Mutations in a minibinder against a DUF1330 domain-containing protein

The target was a DUF1330 domain-containing protein from Zhongshania.

Target sequence: MPVYLLGQLQVKNWGWYKQYQEVTEALVKKHDGRYLVKSAQVDQLEGGSTPPSAVVVIEFPSVEHAQQWYQDPDYQPMIELRKISDVDTELLLVSGVSS

Starting binder sequence: DKEELEEKIDALVREKLKQFPEDEREDMFLFFKAFLYIFKKNGGSLEYFRKRKRKRRFPSELLRRSFEFAIKFFEKNYDFLIKQ

Predicted starting complex, target first:
Amino acid sequence: MPVYLLGQLQVKNWGWYKQYQEVTEALVKKHDGRYLVKSAQVDQLEGGSTPPSAVVVIEFPSVEHAQQWYQDPDYQPMIELRKISDVDTELLLVSGVSS
Amino acid sequence: DKEELEEKIDALVREKLKQFPEDEREDMFLFFKAFLYIFKKNGGSLEYFRKRKRKRRFPSELLRRSFEFAIKFFEKNYDFLIKQ
Repeated sequence: MPVYLLGQLQVKNWGWYKQYQEVTEALVKKHDGRYLVKSAQVDQLEGGSTPPSAVVVIEFPSVEHAQQWYQDPDYQPMIELRKISDVDTELLLVSGVSS
Repeated sequence: DKEELEEKIDALVREKLKQFPEDEREDMFLFFKAFLYIFKKNGGSLEYFRKRKRKRRFPSELLRRSFEFAIKFFEKNYDFLIKQ
């Protein structure tokens, strides 16, 4: 049953983002994931909070694949890169709709 | 003075990065800072880096070169880095 990683980022400085994406995309592919959404254009239809600067949605075949991706030793420096770049991040792993 | 020390580390690293192509230096600097954070977060332990070094595949060549640069820097400057 596929699962979905939902990411919302508040980006203040974009200089880190290209290399972060390149490494992270390779790791998503390594762990059999695929991007459904990867966008810095977010149209807020409702709500009072500042919308995220970037949104990602990544589909994985299972929870185990997503966990292996997140725990990959090469993903760890990408997590730290976000912190060094002062990026507020929410990463959520959710199930898809049942059939 | 932590800010003064960080500026010295940054300057030394940027000087060492001149051995690499100019269009990659800023990206390698950012990767180095990420590795430095891991190094500090792990209490100045090189275990993560030595364990990772045994695996040959990296998701990008730039990450691989940045990793090799960082572990060499940490080994050569170990005493300087951990005194803080």

All structures and binding effects described here were computed, not measured.

The first variant was F31I. Phe31, in the binder's second helix, rested against target Gln19, Met78 and Leu81. The variant was predicted to bind much worse and had no reliable placement on the target. A shorter, branched isoleucine probably could not cover the surface that the flat ring spanned.

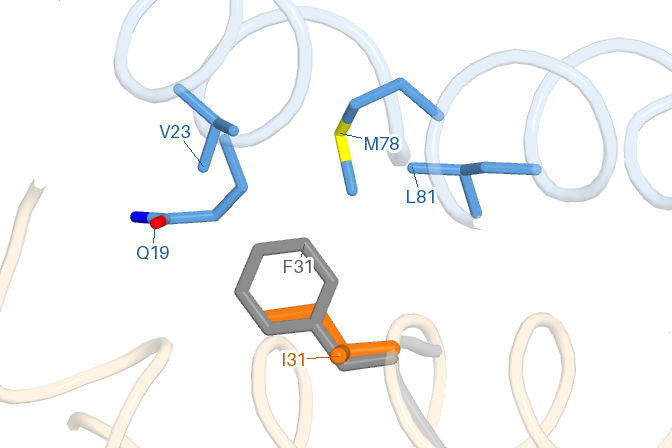
F31I overlaid on the earlier pose near target Gln19, Met78 and Leu81, with the old side chain gray, the new one orange and target residues blue. Throughout, dashed lines are the polar contacts of just the one model drawn; the text follows the consensus of the predictions, so the two can differ.

In Y37F+I38K+S60V, binder Tyr37 had lain against target Glu80 and Ile84, Ile38 against Gln76, Pro77 and Glu80, and Ser60 had grazed Glu22 and Val23. The calculation strongly disfavored the combination, leaving its position uncertain. A charge at the closely packed position 38 may have been costly, but no mutation was tested alone.

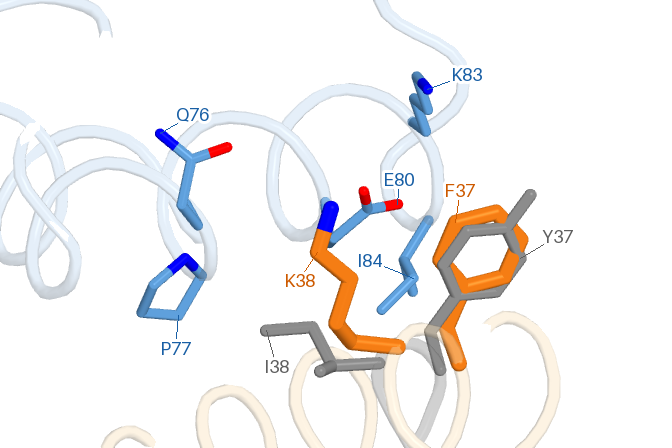
I38K and Y37F overlaid on the earlier pose near target Gln76, Pro77, Glu80 and Ile84.

A34S added a hydroxyl to binder Ala34, which sat against target Pro77, Glu80 and Leu81. Computed binding went down, and no dependable complex emerged. This snug, largely nonpolar spot probably offered the hydroxyl no partner to replace water.

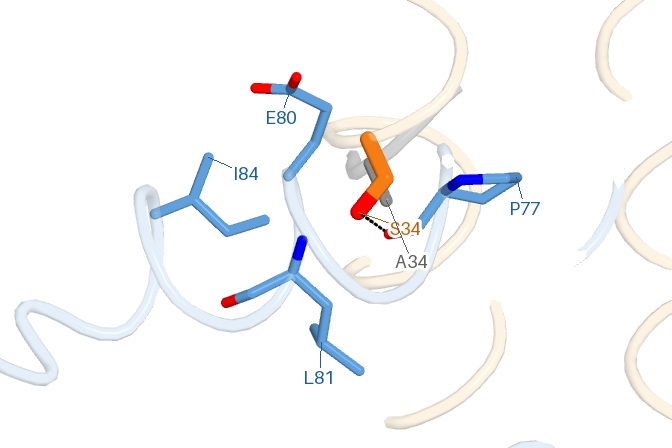
A34S beside target Pro77, Glu80 and Leu81.

E61D shortened an acidic residue in the binder's fourth helix that had no consistent contact with the target. The variant was predicted to bind better and became the best design so far. Asp61 made no lasting contact either, so the contacts did not explain the gain.

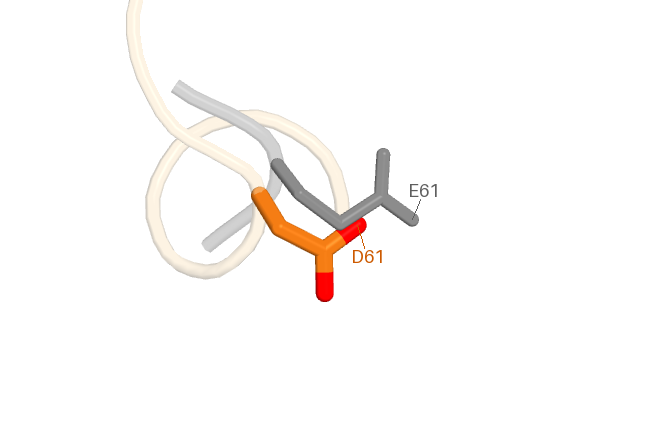
E61D, with no target residue close enough to be drawn.

Y48F removed the hydroxyl from binder Tyr48, which touched target Pro73 and hydrogen-bonded to its backbone. The modelled interface deteriorated sharply, and the binder's placement became unreliable. Since the ring remained, the hydrogen bond was probably an important anchor at this stage.

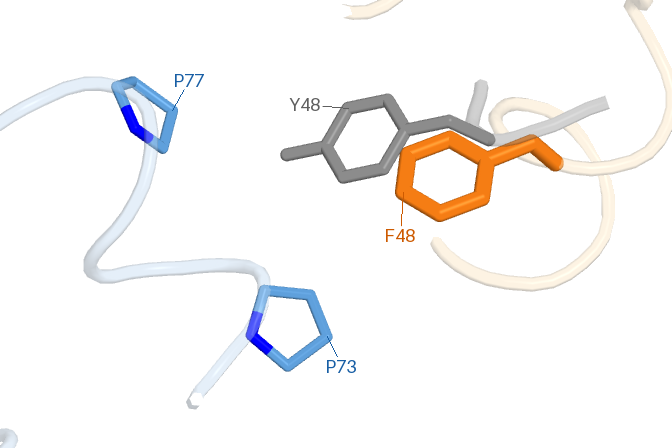
Y48F near target Pro73 and Pro77.

P59H changed a binder loop proline that nestled against target Val23, Leu27 and Asp74. Computed binding fell steeply, with no trustworthy arrangement of the two chains. Histidine may have been too bulky and polar for this partly hydrophobic patch.

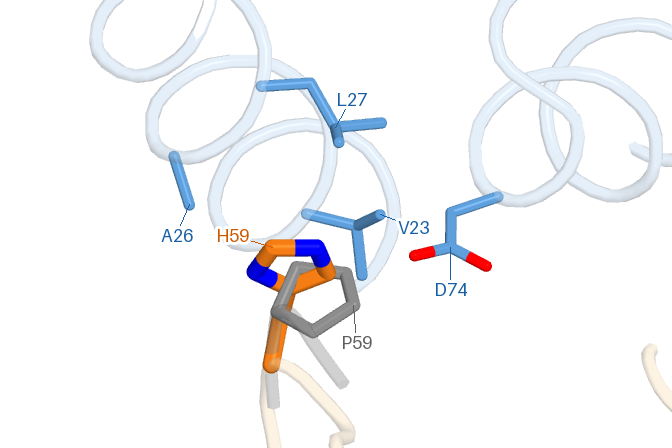
P59H near target Val23, Ala26, Leu27 and Asp74.

D27E+F35V+K41D altered the binder's second helix. Asp27 had hydrogen-bonded to target Gln19, Phe35 had touched Pro77, and Lys41 had formed a salt bridge with Glu80 while lying near the like-charged Lys83. The variant was strongly disfavored by the calculation and could not be placed with confidence. An acid facing Glu80 and a smaller side chain against Pro77 were both plausible, unseparated causes.

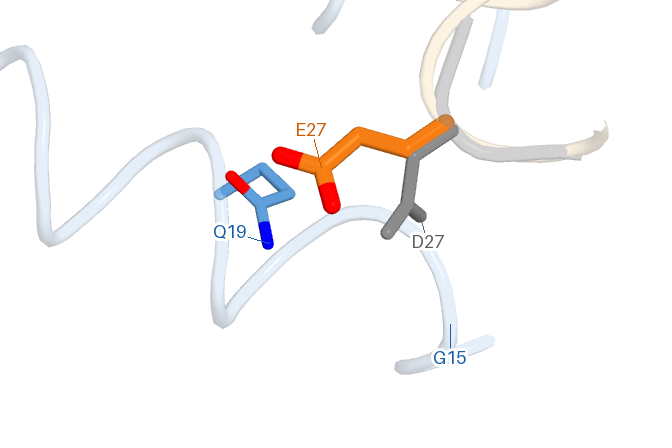
D27E overlaid on the earlier pose near target Gly15 and Gln19.

K41H+R57H+S60N replaced binder Lys41, the partner of target Glu80, along with Arg57, which brushed Asp74, and Ser60, which touched Glu22. Predicted binding was much worse, and the binding mode was unresolved. Histidine is mostly neutral, so losing two positive charges near target acids may have mattered, though the mutations could not be judged individually.

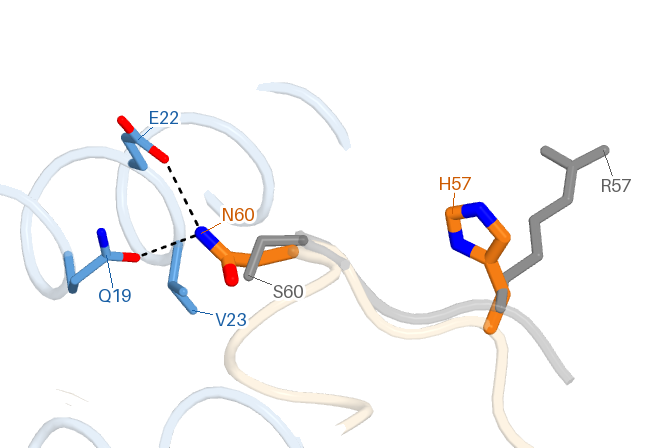
S60N and R57H, with target Gln19, Glu22 and Val23.

F31R exchanged the binder ring lying against target Gln19, Met78 and Leu81 for arginine. The modelled interface deteriorated severely and gave no credible pose. Burying a charge beside methionine and leucine was probably expensive.

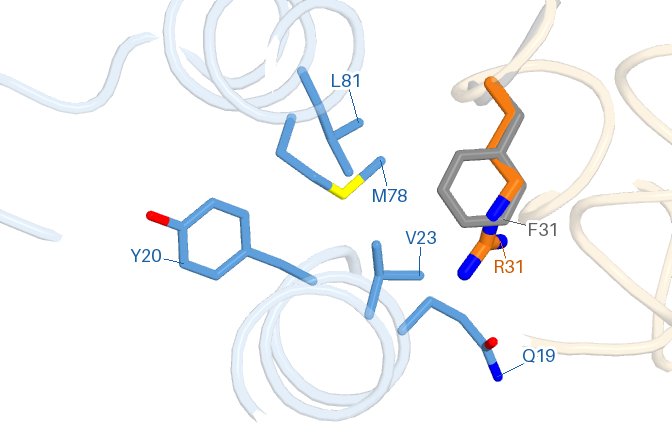
F31R overlaid on the earlier pose near target Gln19, Met78 and Leu81.

In A34H+R52V+L63D, binder Ala34 had been touching target Pro77 and Glu80, Arg52 had formed a salt bridge with Asp74, and Leu63 had rested on Val23. Computed binding dropped a long way, and the complex was poorly defined. Crowding at 34, the missing salt bridge or a charge against valine could each have contributed.

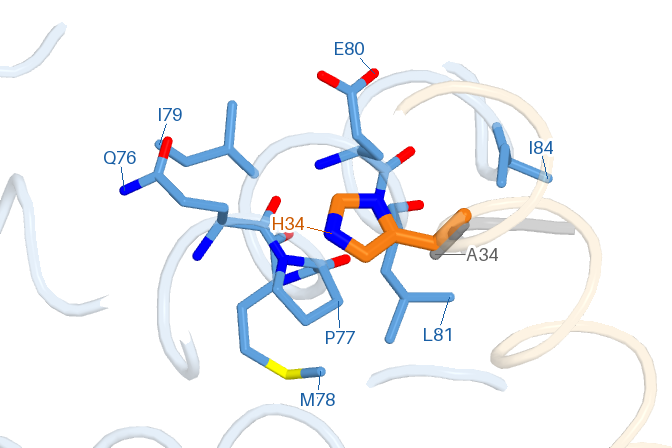
A34H overlaid on the earlier pose near target Pro77, Glu80 and Leu81.

A34S was tried again, now alongside Asp61, with binder Ala34 against target Pro77 and Glu80. The calculation disfavored it heavily and again found no reliable placement. The repeat suggested that even a small polar group fitted poorly here.

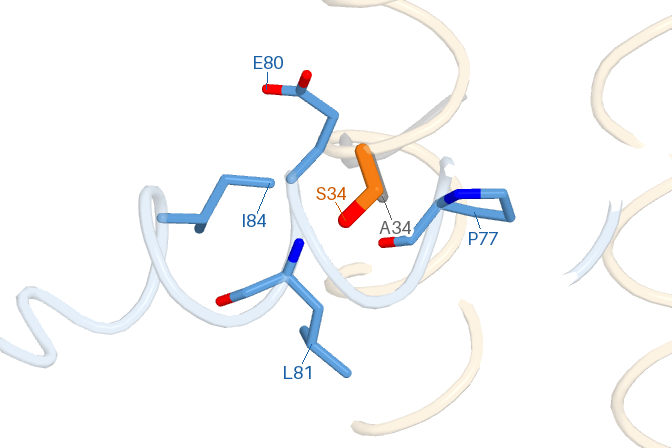
A34S overlaid on the earlier pose near target Pro77, Glu80 and Leu81.

P59F put an aromatic ring where binder Pro59 met target Val23, Leu27 and Asp74. It was predicted to bind far worse, without a convincing pose. Together with the histidine result, this suggested that the site had little room for a large ring, whether polar or not.

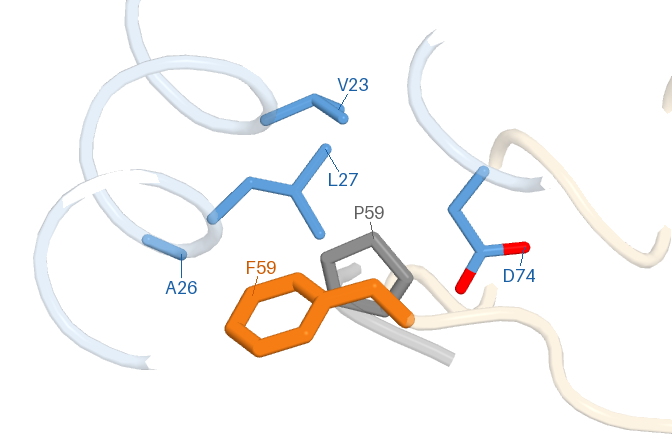
P59F near target Val23, Ala26, Leu27 and Asp74.

F58M changed the neighboring binder loop residue, which only skimmed target Asp74. Computed binding went up, and the mutation joined E61D in the best design so far. Met58 was equally marginal at the interface. Its flexibility may have helped the loop settle, but the contacts offered no explanation.

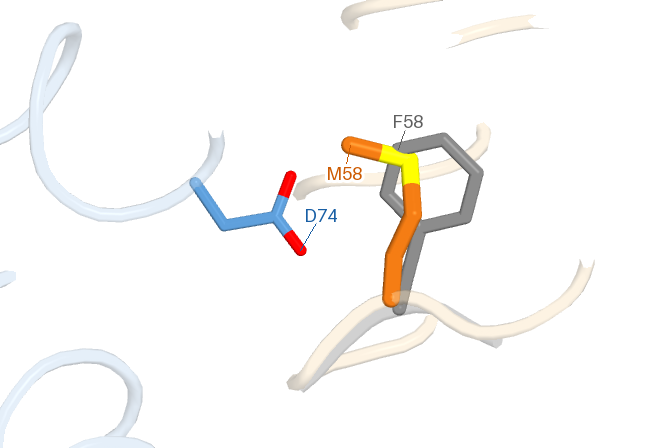
F58M near target Asp74.

P59V placed a compact, branched side chain where binder Pro59 touched target Val23, Leu27 and Asp74. The modelled interface deteriorated greatly, although the binder kept a defined pose. Val59 met Val23, Ala26 and Leu27, and its backbone hydrogen-bonded to Asp74, which proline cannot do for lack of an amide hydrogen. However, binder Arg52 shifted its packing from target Asp74 to Pro73, and binder Leu62 left Gln19. In this background, the rearrangement may have cost more than the new bond supplied.

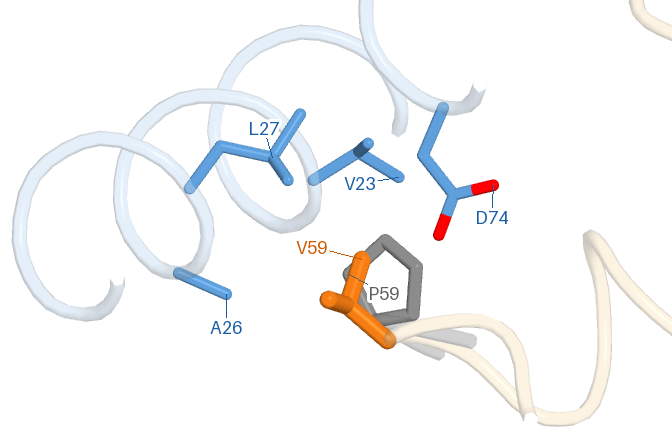
P59V near target Val23, Ala26, Leu27 and Asp74.

F31Y added a hydroxyl to the binder ring that contacted target Gln19, Met78 and Leu81. The variant was predicted to bind much worse, and its placement was uncertain. Keeping the ring was not enough, perhaps because the site could not take extra length or polarity.

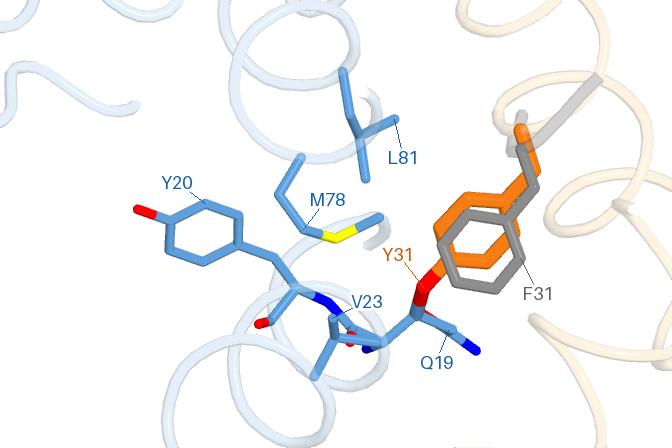
F31Y near target Gln19, Tyr20, Met78 and Leu81.

In Y37S+K53Y+S60N, binder Tyr37 had rested on target Glu80 and Ile84, Lys53 had no regular contact, and Ser60 had lightly touched Glu22 and Val23. The calculation favored the variant, and all three mutations entered the best design so far. Ser37 hydrogen-bonded to target Glu80, while Asn60 hydrogen-bonded to Gln19 and Glu22 and touched Val23. Tyr53 lay against target Pro73 and bonded to its backbone, taking over both contacts from binder Tyr48. Binder Asp27 lost its hydrogen bond to Gln19. The new polar contacts probably outweighed the losses, but no single mutation could be credited, and S60N had also appeared in a disfavored combination.

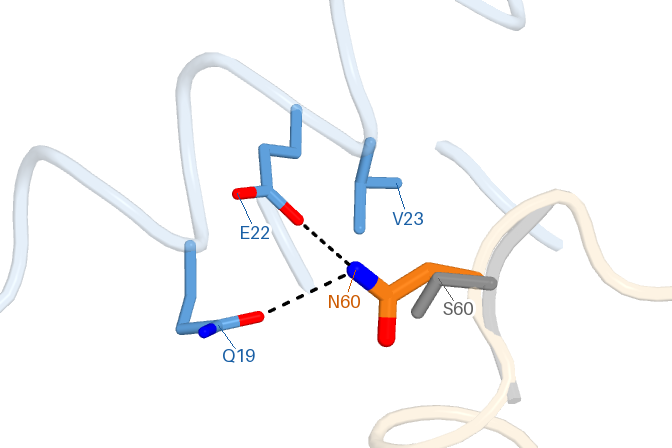
S60N near target Gln19, Glu22 and Val23.

F31Y was retested on this design, where binder Phe31 still met target Gln19, Met78 and Leu81. Computed binding again fell sharply, this time with a defined pose. Tyr31 hydrogen-bonded to target Gln19, including its backbone, and kept Met78 but lost Leu81. Binder Asn60 also lost its contacts with Glu22 and Val23. Satisfying the hydroxyl apparently came at the expense of hydrophobic packing.

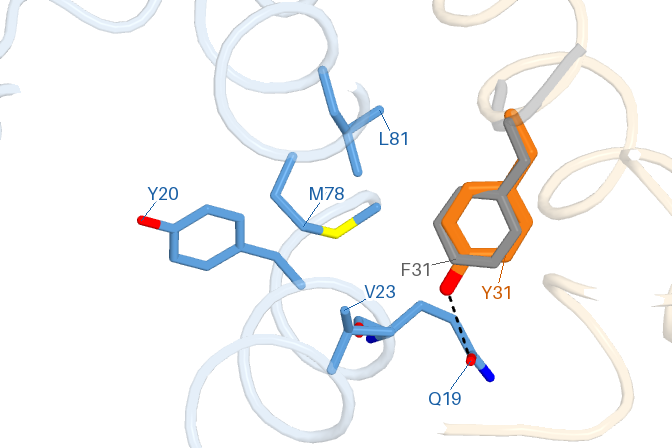
F31Y near target Gln19, Val23, Met78 and Leu81.

In D23E+R52K+P59V, binder Asp23 had no persistent target contact, Arg52 touched target Pro73, and Pro59 sat against Val23, Leu27 and Asp74. The modelled interface improved, and the three mutations were kept. Glu23 stayed clear of the target, Lys52 remained on Pro73, and Val59 met Ala26, Leu27 and Asp74, again with a backbone hydrogen bond to Asp74. Elsewhere in the binder, Asp27 regained its bond to target Gln19, Met58 settled against Asp74 and Leu63 reached Pro77, while Asn60 lost its bonds to Gln19 and Glu22. Since P59V alone had been disfavored earlier, its effect probably depended on the accompanying mutations or the intervening ones.

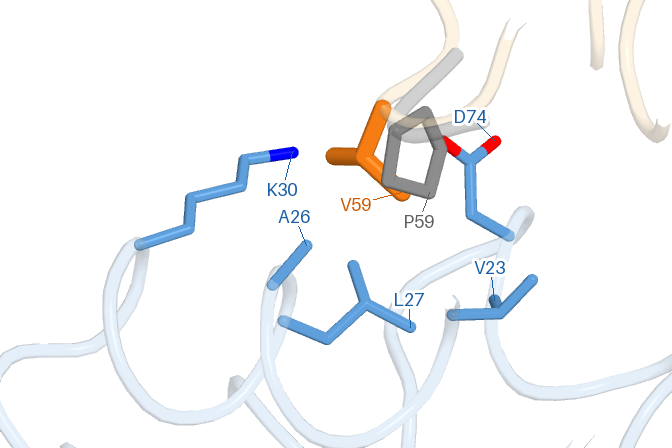
P59V near target Ala26, Leu27, Lys30 and Asp74.

This variant was the best overall, carrying D23E+Y37S+R52K+K53Y+F58M+P59V+S60N+E61D. Its interface was modelled with confidence, and it was predicted to bind far better than the starting design.

Final binder sequence: DKEELEEKIDALVREKLKQFPEEEREDMFLFFKAFLSIFKKNGGSLEYFRKKYRKRRMVNDLLRRSFEFAIKFFEKNYDFLIKQ

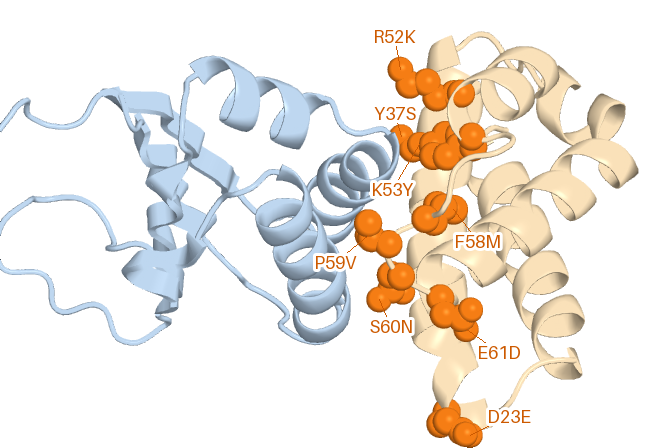
The final complex, with the target pale blue, the binder pale orange and side chains that differ from the start as orange spheres.

The predictions favored a binder helix laid closely across target Gln19, Pro77, Met78, Glu80 and Leu81. Binder position 31 was best served by phenylalanine, with isoleucine, arginine and tyrosine all strongly disfavored. Position 34 favored a small nonpolar alanine over serine. Around these, binder Leu30 covered target Trp16, Phe35 and Ile38 covered Pro77, and Leu63 met Val23. Polar partners completed this face: binder Asp27 for target Gln19, and Ser37 and Lys41 for Glu80. Support for these surrounding residues came only from modelled contacts and combined mutations.

Around target Pro73, the predictions favored a tyrosine able to bond to the backbone, supplied first by binder position 48 and later by 53. Basic residues suited the nearby acids, as with binder Arg56 and target Asp72, although Arg56 also lay near the like-charged Lys30. Against target Leu27 and Asp74, binder position 59 called for a compact nonpolar residue, either proline or, in a suitable background, valine. The clearest things to avoid were large rings at 59, added polarity at 31 or 34, and removing the tyrosine hydroxyl at target Pro73 without a replacement.